# Shaping a minibinder for an Asteraceae bHLH protein

The target is a bHLH domain-containing protein from Asteraceae.

Target sequence: MIPTLNSTTDAQPHLTQIQMTGSSSSVPRKPAASERQRRDRMKHLYSTLASFLHLQPYERMPLPEFLDRAANALIQRKEKVERLKARKEELENELRCASNNGQSLQLVRVTEIDSKLEVNLIISANNKKAEAFRVLSVIEQGGAEITNSSFCTVGQLIYCTIHAQAFQARVGFDVALIESRLLELVYLS

Starting binder: DDDDDDDDDEALDLLLRILSLLRFLDNNPDDGDTVSTDISLLAEAIKLLKRAAKDSSSWFAAQ

A model of the two together, with the target as the first chain:
């Protein structure tokens, strides 16, 4: 069955006799096949992590160094997310100030009218062409073909009105997905 | 009998938790209300990776 090693503890530091002989010897504690299976699973997990983070496979560097590089990759991602959060808050403050001037602003509005899509949104003007391209791409990825678009710059904001219809009428388009992706653009760009 | 190796099991658990977190973040790209949660989860994953790096260094030193 199993040579289960239970812990316990009181220290039988009998291990001190075997401890540092330099070979793992000895008393049967785990089957060798079980240990190999665990090592293979760990190697698989490290390879999965490397792929996720676009790092070199761990076999090309010492494992502690690989794990530190993975941590540093996540530190960079966290800093990016923190900058996006700050940018989102800044944009919301700008829109709140516009509302206090007697205007009611909605960051993103997506409506379906007669099987056609109308999108109204407000984006920052800092990189107008790249932002406009991303907006149109989100709508097309959601299954809607752009039929008309208008981008009006006022101060540091761009007011966008976009009309679209399904690429394939019997398939339609996904309004909720389009709205969700546009909210991501506005909050996280 | 420390050869049961609580450090190895802890490292496996840490890696599984890190990968589960990364898969969650990739599968739920942001609405604006989750950004603070994402920052907290990334901070936890960074802490777990640093702990795993320390533990794996001990293993190689013992070998």
């Amino acid at each position: 069955m199993i040579p289960t090693l239970n812990s316990t503890t009181d220290a039988q530091p009998h291990l001190t006799q075997i401890q540092m002989t330099g070979s793992s010897s000895s008393v049967p504690r785990k089957p060798a096949a079980s240990e190999r299976q665990r090592r293979d699973r760990m190697k698989h997990l490290y390879s999965t992590l490397a792929s996720f983070l676009h790092l070199q496979p761990y076999e090309r560097m010492p494992l502690p160094e690989f794990l530190d590089r993975a941590a540093n990759a996540l530190i960079q991602r966290k800093e990016k997310v923190e900058r996006l959060k700050a940018r989102k808050e800044e944009l919301e403050n700008e829109l709140r100030c516009a509302s206090n001037n007697g205007q009611s602003l909605q960051l993103v509005r997506v409506t379906e009218i007669d099987s056609k899509l109308e999108v109204n949104l407000i984006i920052s003007a800092n990189n107008k062409k790249a932002e406009a391209f991303r907006v149109l791409s989100v709508i097309e990825q959601g299954g809607a073909e752009i039929t008309n678009s208008s981008f009006c710059t006022v101060g540091q904001l761009i007011y966008c009105t976009i009309h679209a219809q399904a690429f394939q009428a019997r398939v339609g388009f996904d309004v909720a997905l389009i709205e969700s992706r546009l909210l991501e653009l506005v909050y996280l760009s | 009998d420390d050869d049961d190796d609580d450090d190895d099991d802890e490292a496996l658990d840490l890696l599984l938790r890190i990968l589960s977190l990364l898969r969650f973040l990739d599968n739920n790209p942001d609405d604006g209300d989750t950004v603070s949660t994402d920052i907290s989860l990334l901070a936890e994953a960074i802490k777990l990776l640093k702990r795993a790096a320390k533990d794996s260094s001990s293993w190689f030193a013992a070998q």

All structures and outcomes here are computed rather than measured, with each substitution judged by how a prediction model scores the interface.

## 1. Mutant L49I

Binder Leu49, in helix 2, rests against target Ala70, Ala71 and Leu74. What happens with its isomer, isoleucine?

Prediction: The mutant underperforms in silico and is dropped. Ile49 adds target Leu67, but binder Leu22 loses target Leu74 and binder Asp26 loses target Phe52. Rearranging the same bulk may disturb how helix 1 sits.

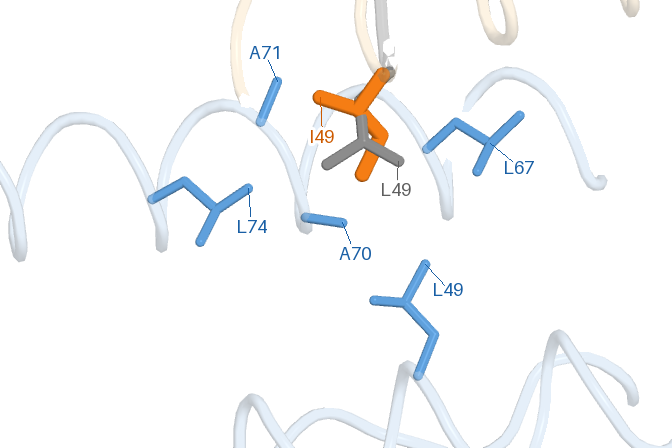
L49I (old side chain gray, new orange) beside target Leu67, Ala70, Ala71 and Leu74 (blue). Dashes in these pictures mark polar contacts in a single prediction; the text goes by what most predictions agree on, which may be fewer bonds.

## 2. Mutant D26K

Binder Asp26, in helix 1, touches target Phe52 and forms a salt bridge with target Arg77. How does reversing its charge fare?

Prediction: The modelled interface deteriorates, so the parent stays. The mutant cannot be placed reliably, plausibly because lysine repels the arginine that aspartate attracted.

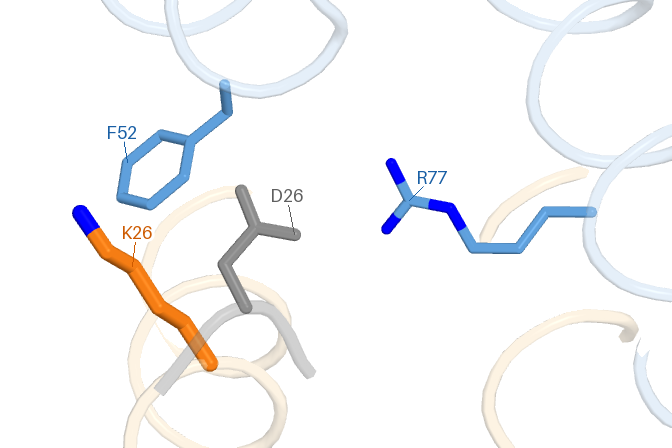
D26K beside target Phe52 and Arg77.

## 3. Mutant L12E, D30V, A45L, A53K

Binder Leu12, in helix 1, contacts target Arg41, Met42 and Leu45, while loop residue Asp30 has no steady partner. In binder helix 2, Ala45 grazes target Leu74 and Ala53 meets target Leu67. What do these substitutions do together?

Prediction: The mutant comes out ahead and becomes the parent. Glu12 forms a salt bridge with target Arg41, and Lys53 another with target Asp68. Binder Val30 and Leu45 lie against target Val81 and Leu74, respectively. Both charge pairing and added hydrophobic contact may contribute, but no substitution can be credited alone.

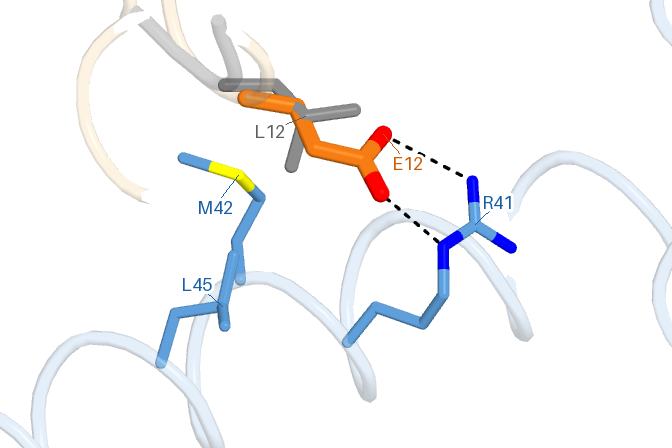
L12E beside target Arg41, Met42 and Leu45.

## 4. Mutant L22Q

Binder Leu22, in helix 1, nestles among target Phe52, Leu53 and Leu74. What is the effect of glutamine?

Prediction: It is far inferior by the score and is discarded. No dependable binding arrangement emerges, probably because a polar amide is costly to bury in this hydrophobic patch.

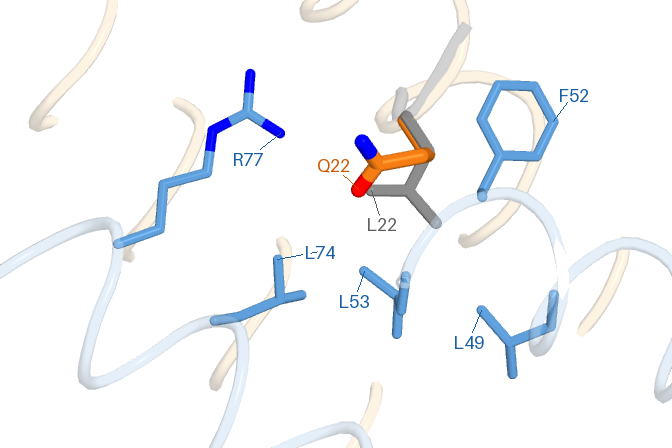
L22Q, overlaid on the parent's pose, with target Phe52, Leu53 and Leu74.

## 5. Mutant D4Y, K53H

Binder Asp4, in the N-terminal loop, brushes target Lys30. Binder Lys53 touches target Pro64 and pairs with target Asp68. How do tyrosine and histidine compare?

Prediction: The mutant comes out behind, and the parent stands. Tyr4 finds no steady partner. His53 hydrogen-bonds to the backbone of target Pro64 and contacts target Leu67 and Asp68, but the salt bridge is gone. That loss may be responsible, though D4Y could also matter.

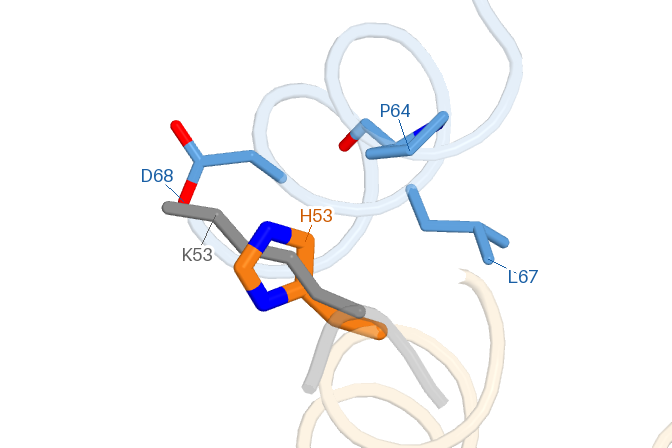
K53H beside target Pro64, Leu67 and Asp68.

## 6. Mutant D4E, E12D, D31E, F60Y

Binder Glu12 pairs with target Arg41 and touches target Met42. In the binder's loops, Asp4 and Asp31 skim target Lys30 and Phe151, respectively, and Phe60 has no stable contact. What follows from these conservative substitutions?

Prediction: The modelled interface deteriorates sharply, and none is kept. The binder's placement becomes uncertain. The shorter Asp12 might reach the arginine less well, but its effect is not isolated.

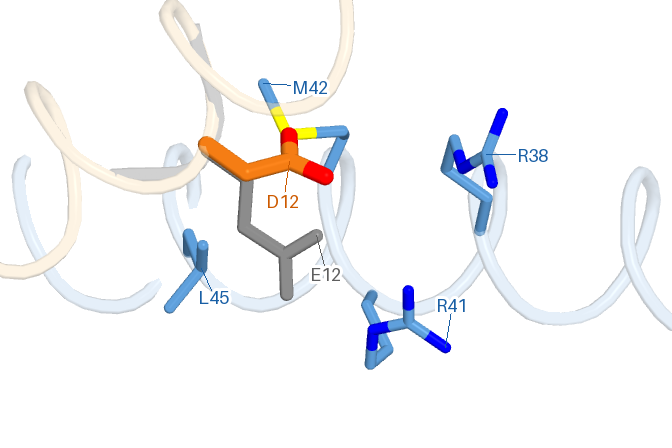
E12D, overlaid on the parent's pose, with target Arg38, Arg41, Met42 and Leu45.

## 7. Mutant D26W

Binder Asp26 still contacts target Phe52 and pairs with target Arg77. How does a large aromatic side chain do here?

Prediction: Tryptophan is predicted to be very harmful, so aspartate stays. No reliable pose is found. As with lysine, removing the salt bridge is a likely cause, perhaps compounded by bulk.

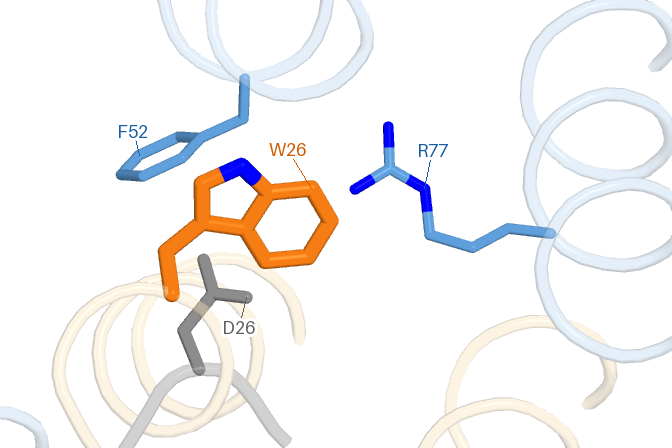
D26W beside target Phe52 and Arg77.

## 8. Mutant V30L, I39L, L45I, A52Q

Binder Val30 touches target Val81. Along binder helix 2, Ile39 meets target Val81, Glu82 and Lys85, Leu45 meets target Leu74, and Ala52 grazes target Leu67. What does this combination bring?

Prediction: It falls far behind the parent and is set aside. The binder shifts, with Leu30 reaching target Leu84, Lys88, Leu183 and Tyr187, and Leu39 touching only target Lys78. Ile45 and Gln52 lack steady contacts, and binder Leu42 loses target Arg77 and Lys78. The new loop contacts apparently cannot offset a loosened helix 2.

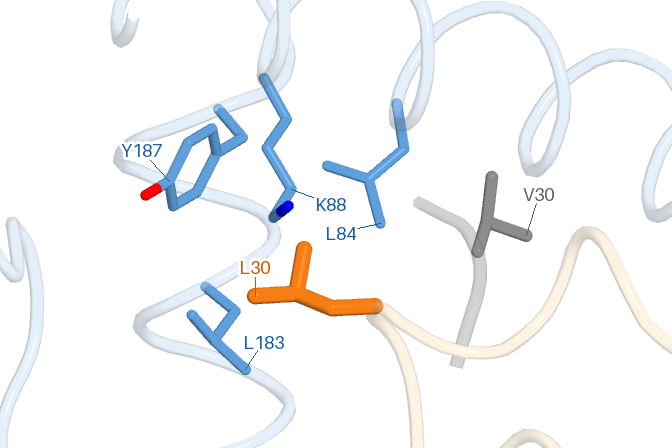
V30L, with the parent overlaid on the new pose, near target Leu84, Lys88, Leu183 and Tyr187.

## 9. Mutant L45F

Binder Leu45 leans on target Leu74. What if it becomes phenylalanine?

Prediction: The mutant underperforms badly in silico, and leucine is retained. Its docking is unresolved; the rigid ring may be too large for the space.

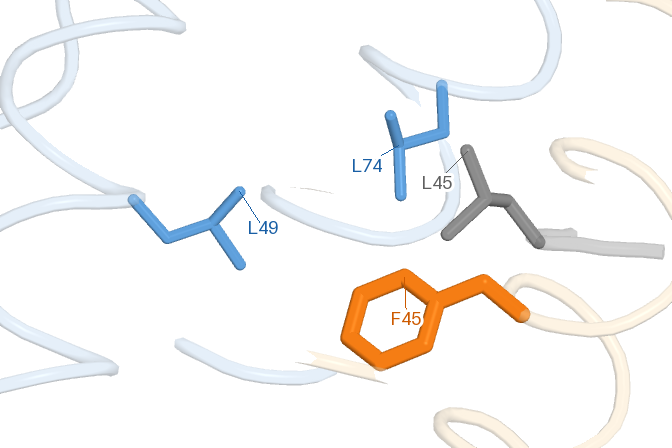
L45F beside target Leu49 and Leu74.

## 10. Mutant D5E, D9Y, L22P, L25E

In binder helix 1, Asp5 and Leu25 lightly touch target Lys30 and Arg77, respectively, Asp9 has no steady partner, and Leu22 contacts target Phe52, Leu53 and Leu74. How does changing them all turn out?

Prediction: The result is far inferior by the score and is not carried forward. No trustworthy pose remains. Proline is a natural suspect, since it disrupts helices and removes a leucine already shown to be sensitive, but the other substitutions may contribute.

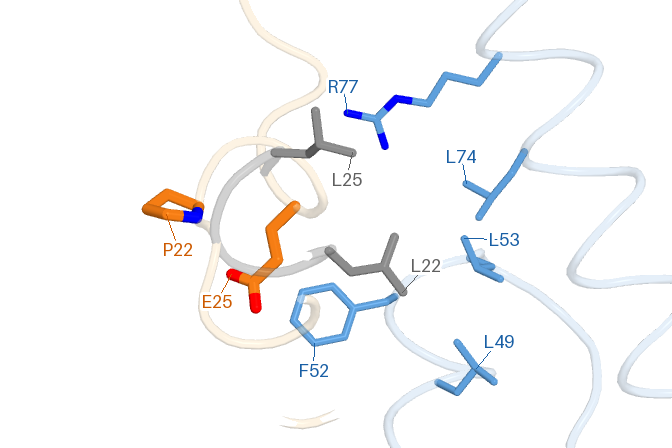
L22P and L25E, overlaid on the parent's pose, with target Phe52, Leu53, Leu74 and Arg77.

## 11. Mutant L19T

Binder Leu19, in helix 1, lies against target Leu45, Thr48, Leu49 and Phe52. What does threonine do?

Prediction: The modelled interface deteriorates greatly, leaving the parent in place. The binder moves, and Thr19 keeps only target Thr48. A short, polar side chain probably cannot cover this largely hydrophobic surface.

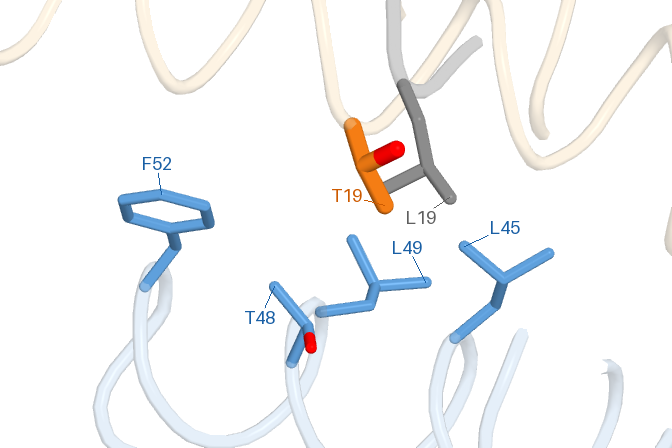
L19T beside target Leu45, Thr48, Leu49 and Phe52.

## 12. Mutant L49V

Binder Leu49 contacts target Ala70, Ala71 and Leu74. How does valine fare?

Prediction: It outperforms the parent in silico and is adopted. Val49 keeps both alanines and trades target Leu74 for Leu67, while binder Val35 gains target Leu84. Isoleucine is also β-branched and also reached Leu67, so smaller size may be the advantage, although the two were tried in different parents.

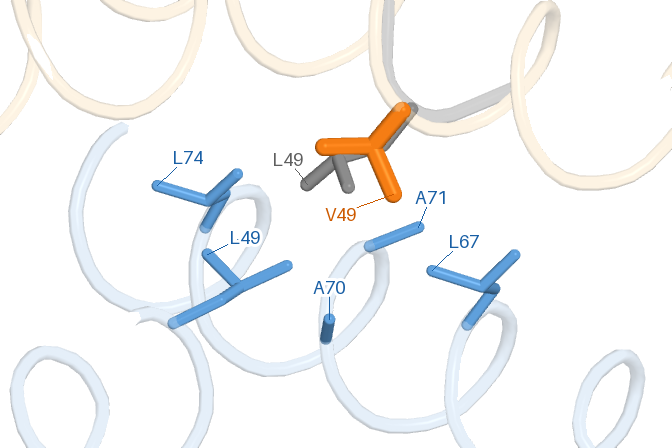
L49V beside target Leu67, Ala70, Ala71 and Leu74.

## 13. Mutant D31S, D38H

Binder Asp31, in the connecting loop, skims target Thr153, and binder Asp38, in helix 2, skims target Val81. What comes of replacing both?

Prediction: The mutant is superior by the score and becomes the parent. Ser31 has no steady contact and His38 still only brushes target Val81, so the contacts do not explain the gain.

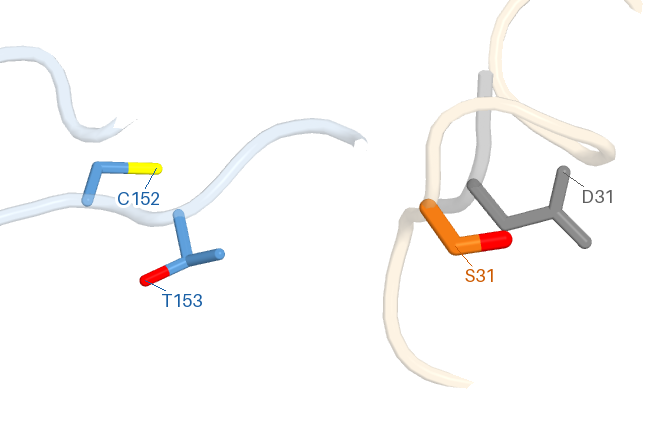
D31S near target Cys152 and Thr153.

## 14. Mutant I39N

Binder Ile39 rests on target Lys78, Val81, Glu82 and Lys85. What is the effect of asparagine?

Prediction: The substitution is predicted to be about neutral, and the parent is kept. Asn39 touches and hydrogen-bonds to target Lys78, while binder Val49 gains target Leu74. On this mostly charged surface, a polar bond may compensate for lost packing.

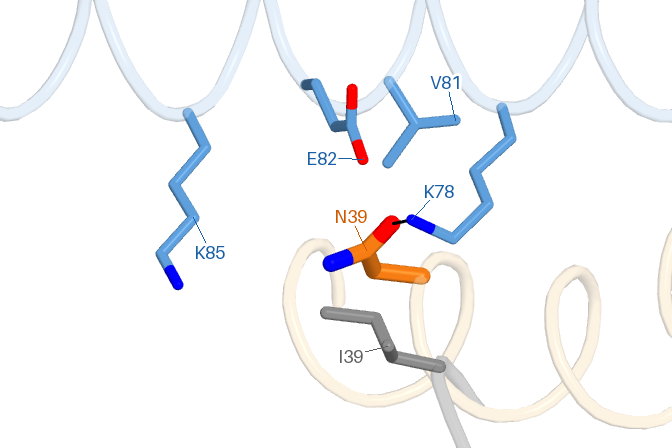
I39N beside target Lys78, Val81, Glu82 and Lys85.

## 15. Mutant F60M

Binder Phe60, in the C-terminal loop, has no lasting target contact. How does methionine compare?

Prediction: The two come out roughly level, and phenylalanine stays. The pose shifts and binder Asp5 loses its packing against target Lys30. Met60 also lacks a steady partner, which may be why the exchange matters little.

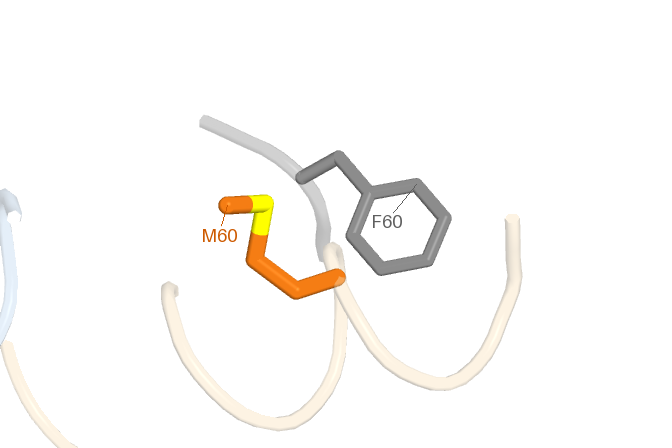
F60M, with the parent overlaid on the new pose and no target residue close enough to draw.

## What this target wants

The best design is mutant 13, predicted to be far superior to the start. It carries L12E, D30V, D31S, D38H, A45L, L49V and A53K.

Final binder: DDDDDDDDDEAEDLLLRILSLLRFLDNNPVSGDTVSTHISLLAELIKLVKRAKKDSSSWFAAQ

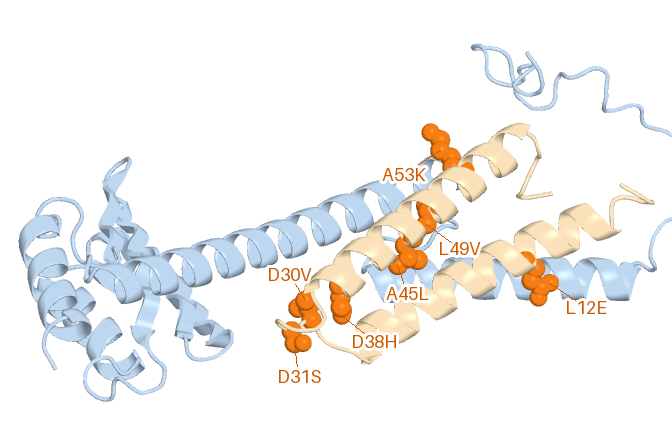
The final complex, with the target pale blue, the binder pale orange and side chains that differ from the start as orange spheres.

The predictions favor an aliphatic core spread over both binder helices. In helix 1, Leu15, Leu16, Leu19 and Leu22 cover the target surface from Leu45 to Leu53, with the strongest evidence for leucine at 19 and 22. In binder helix 2, Leu42, Leu45 and Ile46 meet the target stretch from Leu74 to Lys78, and a small valine at 49 suits target Leu67, Ala70 and Ala71.

Around that core, the predictions favor complementary charges: binder Asp26 with target Arg77, binder Glu12 with target Arg41, and binder Lys53 with target Asp68. Only the first was probed alone. Binder Asp5 and Asp8 add modelled salt bridges to target Lys30, and Asp8 also to target Arg38.

Binder position 39 tolerates asparagine, and 60 tolerates methionine. The predictions argue against polar residues at 19 or 22, phenylalanine at 45, isoleucine at 49, and giving up the acid at 26.